Recognition of an adhesin head domain by a nanobody

An asparagine, set in a loop just past the end of a strand, was the landmark of this site on the GIN domain-containing auto-transporter adhesin head protein of a Verrucomicrobiota bacterium. The binder was a nanobody of 125 residues. All structures were computed, and each effect came from comparing predicted interfaces rather than from measurement.

Target sequence: MSLAGCNSQSGSIIEESLERVYPIEANADITVQNEDGAVLVYGSNTNELQIHATKKAYSSRRLKEIAIDVSVHATTVSIGTKFPPKRRWALTDHSGTVDYTIVLPATTNLQQLRLAAGEILVDGMRGLQQS

Starting nanobody: QVQLVESGGGLVQAGGSLRLACIASGRGVSTATMAWFRQAPGKEREFVAAINGSGDRTYYGESVKGRFTISRDNAKNTVYLQMNRLKPEDTAVYFCAASRLRLPVSDNPALYAFWGQGTQVTVSS

The predicted pose of the binder on its target:
């Protein structure tokens, strides 16, 4: 969809934040996958999934290429970071991190949490098998 | 570094009202998620209310929902707790808390990195 436009690199980090809120089942199974960045998870006495995510990159084009996918199906929730397929002629812009802060009902089960590089923290989950 | 100073506590009769204020200073205070917690002697700290940076999402503990209102004035870097229809069970030290960055509202105290020293509220029968 997006047309490629070359922005000159300034050496500055560009950020975009988003917040999403979903009602979810108290016993939902949660999967989180991220590439580079952080995943901080806090259990709460709530019936909602709240996601705060901050995307960071060196260019606006790269920032828009980073997708945050949230899928809620019955008792399964998936949160993931997605990059588009690599373009054959794309060269060197490897920038891109996503920092997640996620609030879940403490009763839900954090089935999988994967991060390629960065920091993971999980606090206050009663359903967690082991972090 | 963020600093939080509570005020407005005191002695009030049951059925009365008080308004607590929490003045925040430091970098990023206008975007921080803010909350009130309370602790009565011999009890665990209890979540009271939270508000996000923009002020458009709030969350209340069940024991105070409908009686207490959290609000914020980002021009003054101040968060308020309006407490109406106070009961003796509301007697506690009330603490203001703040997150490091723009984060979701939550009753989990671990989300909040900065804490005030607290203000005493005493509700007499």

Numbering is sequential along each chain, not by an antibody scheme. The asparagine was the target's N45, whose backbone was hydrogen-bonded to the nanobody's Y59 in CDR2 and D107 in CDR3. R57, also in CDR2, formed a salt bridge with the target's E48, while the rest of CDR3 lay across neighbouring strands.

The first trial combined D107L and N108H in CDR3 and lowered the predicted affinity. D107 had hydrogen-bonded to the target's S44 and N45, and N108 to the backbone of its G43 and D123. The variant could not be placed reliably, perhaps because leucine has no polar group and histidine has a different shape from asparagine.

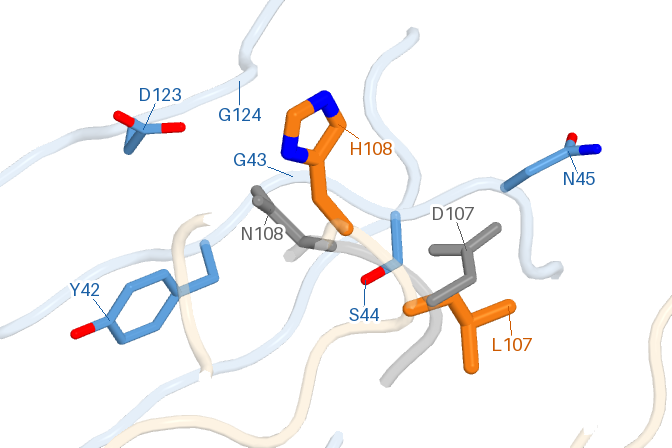
D107L and N108H overlaid on the earlier pose near target residues Y42 to N45 and D123, with old side chains gray, new ones orange and the target blue. Each close-up shows one of several predicted models, with close polar atoms joined by dashes; only those that persist from model to model count as bonds in the text.

The Y59F variant was predicted to bind far better, and became the best design so far. Without its hydroxyl, the ring lost the bond to the target's N45 backbone and rested against T46. That bond was evidently dispensable here, although the contacts did not explain so large a gain.

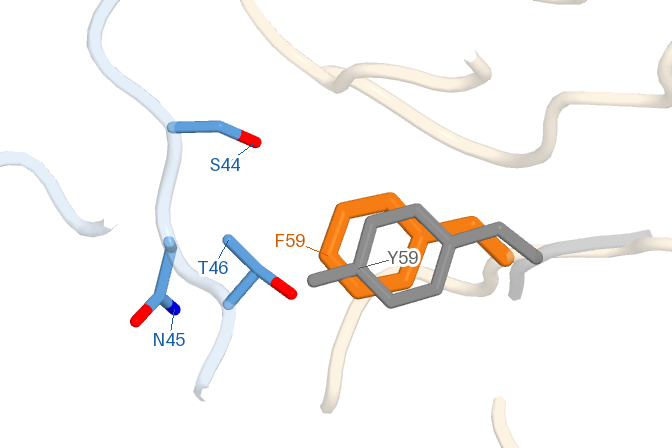
Y59F beside the target's S44, N45 and T46.

With R57Q and F59S together, predicted binding came out far weaker. R57 had paired with the target's E48 and leaned on V21, while F59 had covered T46. CDR2 thus gave up both a charge and a ring, and no dependable pose emerged.

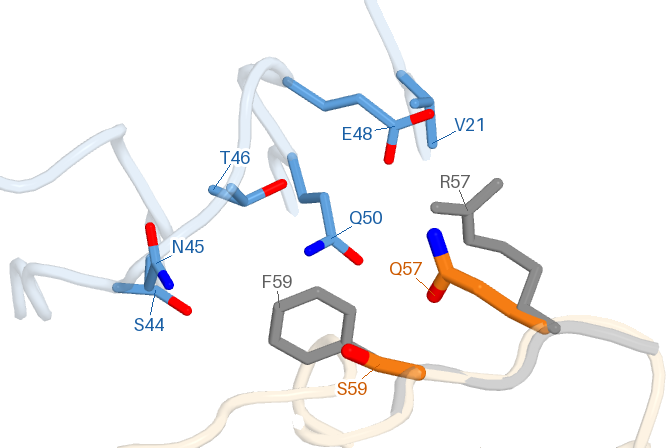
R57Q and F59S overlaid on the earlier pose near the target's V21, T46 and E48.

The next trial, N108S, sharply lowered the predicted affinity. The asparagine had bonded to the target's G43 backbone and to both backbone and side chain of D123. The variant's position was uncertain, but serine is probably too short to bridge these partners.

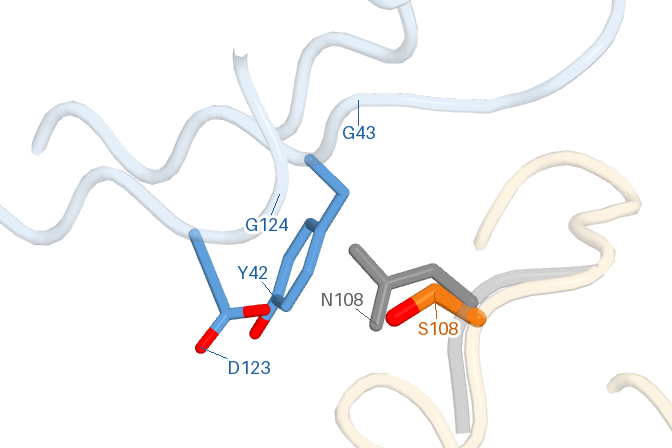
N108S overlaid on the earlier pose near the target's G43 and D123.

The D107N variant was predicted to bind far worse. It could not be placed with confidence, although asparagine nearly matches aspartate in shape. The bonds to the target's S44 and N45 therefore seemed to need a charged carboxylate, which accepts hydrogen bonds through both oxygens.

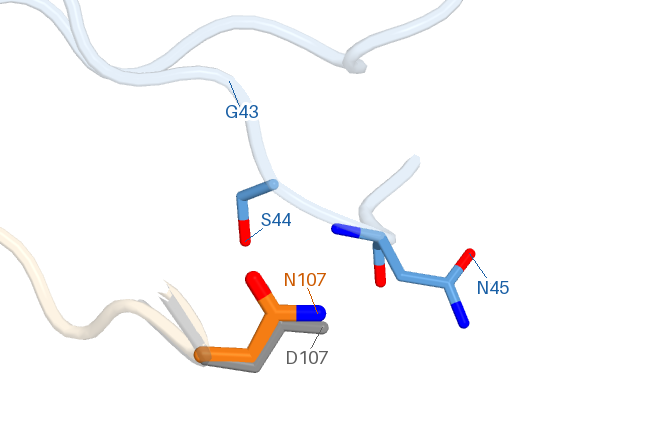
D107N overlaid on the earlier pose near the target's S44 and N45.

With T33S in CDR1, predicted binding came out stronger, and the substitution was carried forward. Neither residue held a steady contact with the target, so the effect was presumably indirect. The nanobody's F59 shifted from the target's T46 to N45, and its L101 settled against the target's H52 and T101. Meanwhile its R102 lost a backbone bond to H52, and its L103 left T101.

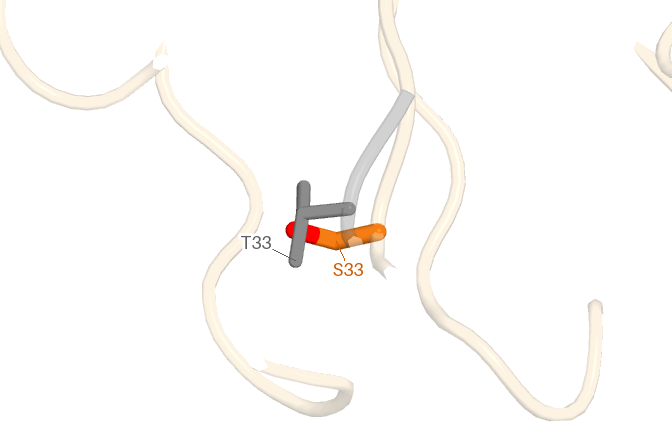
T33S, with no target residue near enough to be drawn.

Pairing F59W with L111A in CDR3 greatly reduced the predicted affinity. Tryptophan lay against the target's T46 instead of N45, and the nanobody's R57 lost touch with V21. Alanine still met the target's Y42, but has less nonpolar surface to offer than leucine. Either the larger ring or the smaller side chain could have been responsible.

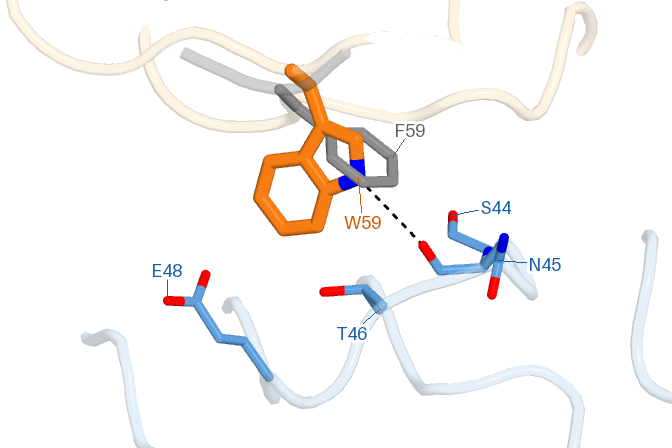
F59W beside the target's N45, T46 and E48.

The variant carrying L103Y and N108L was predicted to bind far worse. The nanobody's L103 had been resting on the target's E19 and V21, and no reliable pose showed where tyrosine would go. Leucine could not replace the bonds from N108 to the target's G43 and D123, a plausible cause that this pair did not isolate.

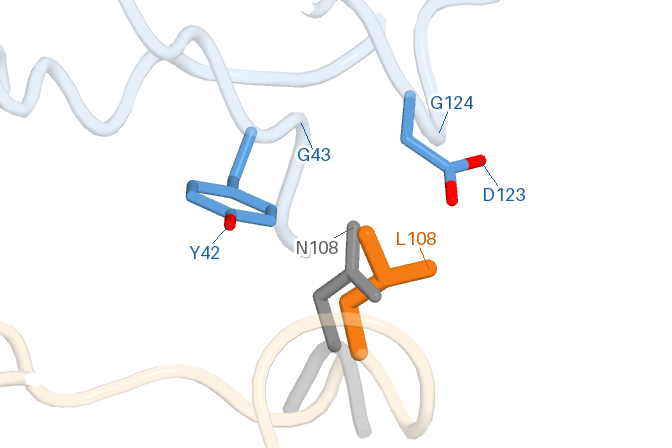
N108L near the target's Y42, G43 and D123.

With D107P and L111I, predicted binding came out far weaker, and the pose was unresolved. Proline stiffens a loop and lacks the carboxylate that had engaged the target's S44 and N45. Any effect of isoleucine on packing against the target's Y42 could not be separated from this.

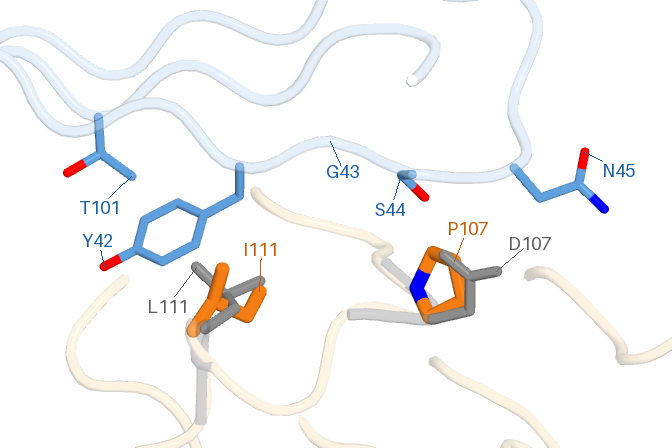
D107P and L111I overlaid on the earlier pose near the target's Y42, S44 and N45.

Tried alone, D107L cut the predicted affinity sharply. Again there was no trustworthy pose. Removing the aspartate was enough without a change at 108, probably because a hydrocarbon cannot satisfy the polar groups of the target's S44 and N45.

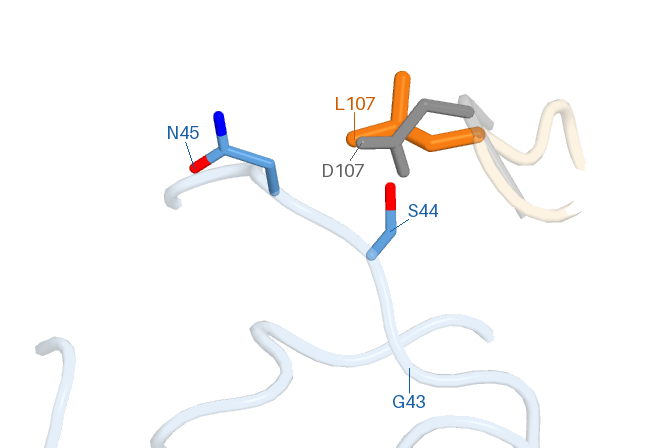
D107L overlaid on the earlier pose near the target's S44 and N45.

The variant with F59Y and L103M was predicted to bind better, and became the best design so far. Tyrosine regained its bond to the target's N45 backbone while also touching T46. Methionine kept leucine's contact with E19 and exchanged V21 for Q50, I51 and H52, a reach that suits its flexible, unbranched chain. The nanobody's D107 gained a further bond to N45, and its N108 lost contact with Y42. Since tyrosine had earlier fared worse than phenylalanine, methionine was the likelier contributor, though unproven.

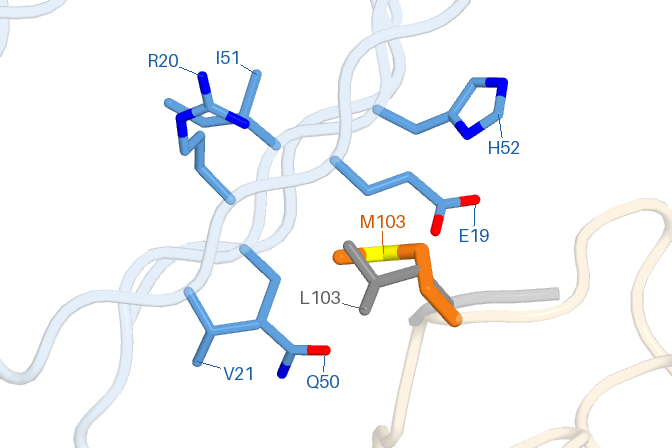
L103M among the target's E19, V21, Q50, I51 and H52.

With R102K and P104M in CDR3, predicted binding came out weaker than for the best design so far. Arginine had formed a salt bridge with the target's E19, which lysine only grazed. Proline had lightly touched the target's Q50 and V103, whereas methionine spread over these and I51, H52 and T101. However, the nanobody's M103 lost Q50 and I51, and its R57 lost a bond to Q50, suggesting that the new methionine crowded its neighbours.

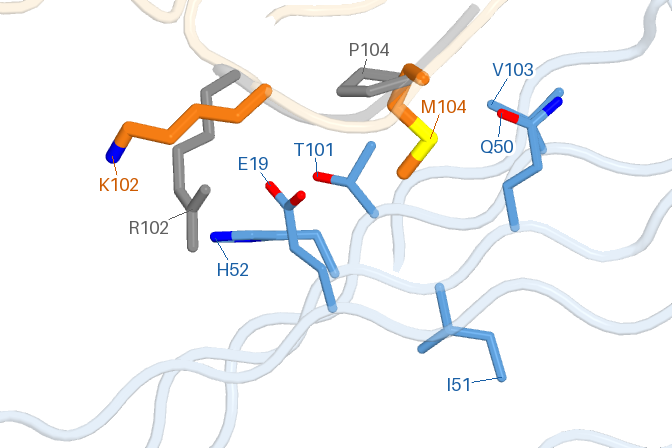
R102K and P104M near the target's E19, Q50, H52 and V103.

On its own, R57Q lowered the predicted affinity greatly. Arginine had linked the target's V21, E48 and Q50 through packing, a salt bridge and a hydrogen bond. Glutamine kept no lasting contact, consistent with a need for both length and positive charge.

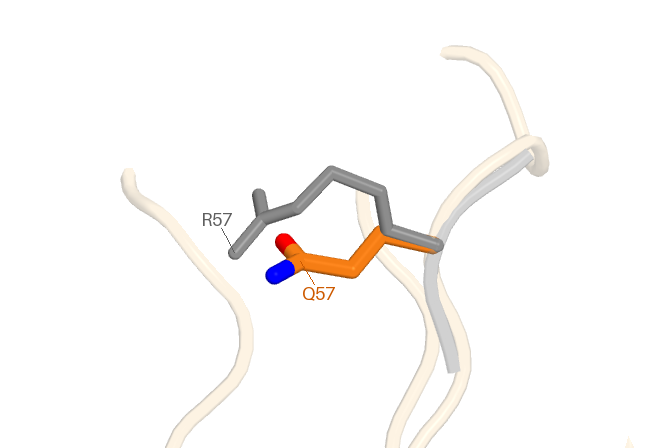
R57Q with the earlier binder overlaid on the new pose and no target residue near enough to be drawn.

The variant combining R102K and M103L was predicted to bind far worse. Lysine again gave up the salt bridge to the target's E19. Leucine withdrew from Q50, I51 and H52 to lie on E19 and V21, so two interactions had changed at once.

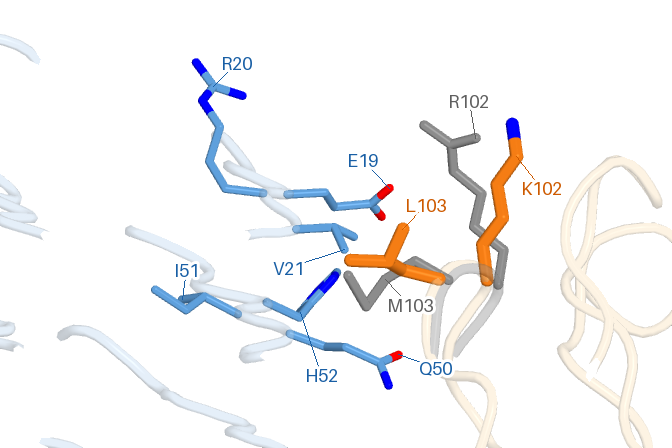
R102K and M103L near the target's E19, V21, Q50 and H52.

With L101I and M103L, predicted binding came out far weaker. Isoleucine, which branches closer to the backbone, only brushed the target's H52 and T101, where L101 had packed. Leucine at 103 now touched the target's T101 in place of methionine's partners. Contacts gained elsewhere, including a backbone bond from the nanobody's R102 to H52, evidently did not compensate.

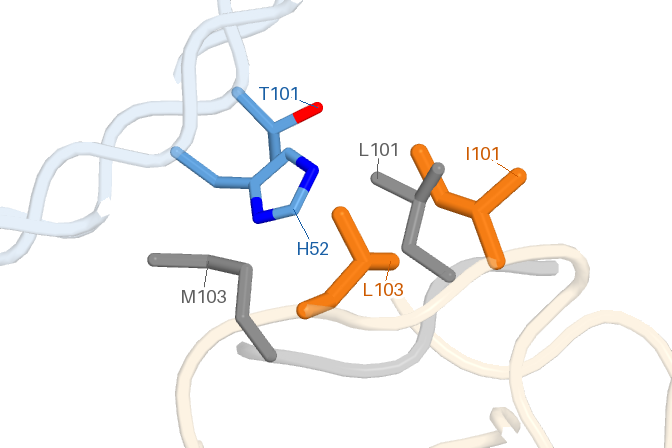
L101I and M103L near the target's H52 and T101, with the earlier binder overlaid on the new pose.

R102K alone left the predicted affinity about unchanged, and arginine was retained. Lysine made no persistent contact, so the salt bridge to the target's E19 apparently contributed little. This pointed to P104M and M103L as the main liabilities in the earlier pairs containing R102K.

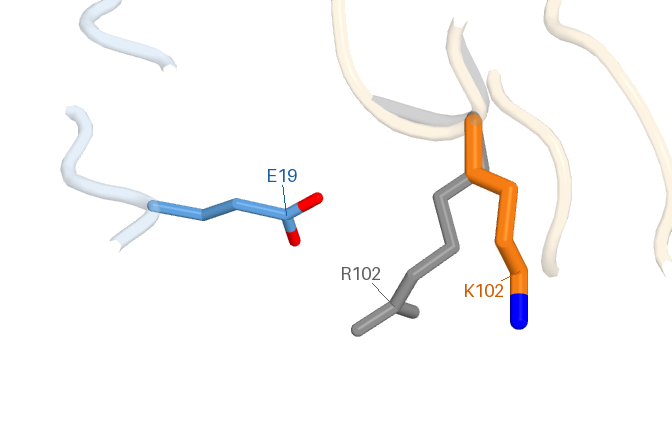
R102K near the target's E19.

The S106R variant, altered in CDR3, was predicted to bind far worse. Serine had hydrogen-bonded to the target's S44, and the variant had no well-defined pose. A long, charged side chain probably could not fit where a small hydroxyl had sat.

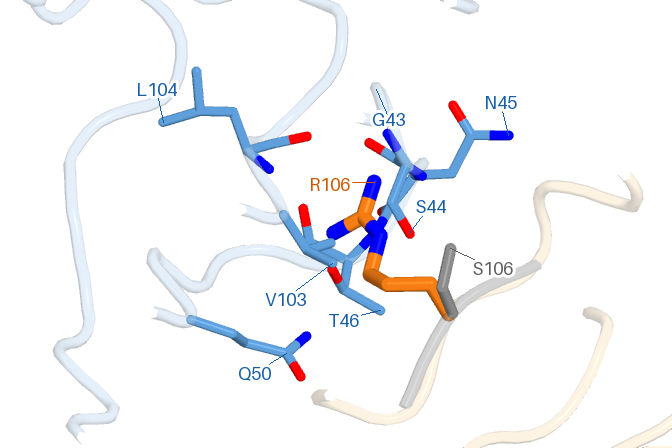
S106R overlaid on the earlier pose near the target's S44, Q50 and V103.

The best design overall was the one reached with F59Y and L103M. Because position 59 had returned to tyrosine, it differed from the start only by T33S and L103M. Its interface was modelled with confidence, and it was predicted to bind far better than the starting nanobody.

Final nanobody: QVQLVESGGGLVQAGGSLRLACIASGRGVSTASMAWFRQAPGKEREFVAAINGSGDRTYYGESVKGRFTISRDNAKNTVYLQMNRLKPEDTAVYFCAASRLRMPVSDNPALYAFWGQGTQVTVSS

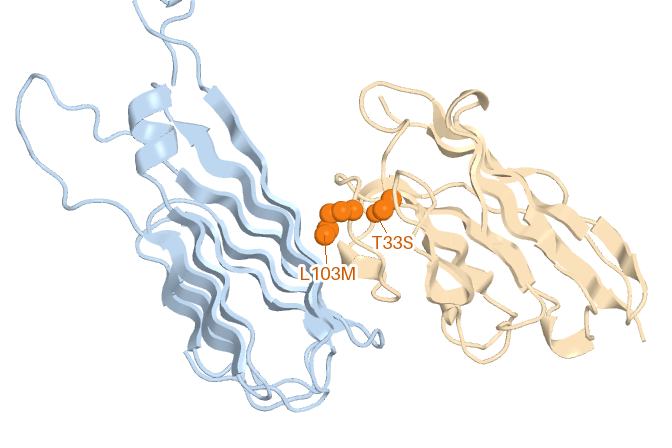
The final complex, with the target pale blue, the nanobody pale orange and the side chains that differ from the start as orange spheres.

The predictions favoured a binder that met the target's G43, S44, N45 and D123 with short polar side chains: serine at 106, aspartate at 107 and asparagine at 108. They also favoured arginine at 57 for the target's E48 and Q50, tyrosine or phenylalanine at 59 beside its N45 and T46, and methionine at 103 along its Q50 to H52. Serine at 33 helped without a steady contact, and 102 accepted lysine as well as arginine. Leucines at 101 and 111, facing the target's H52 and Y42 respectively, seemed worth keeping, though they were changed only in pairs. The changes to avoid were removing the charge at 57 or 107, shortening 108, and adding bulk at 106 or, probably, 104.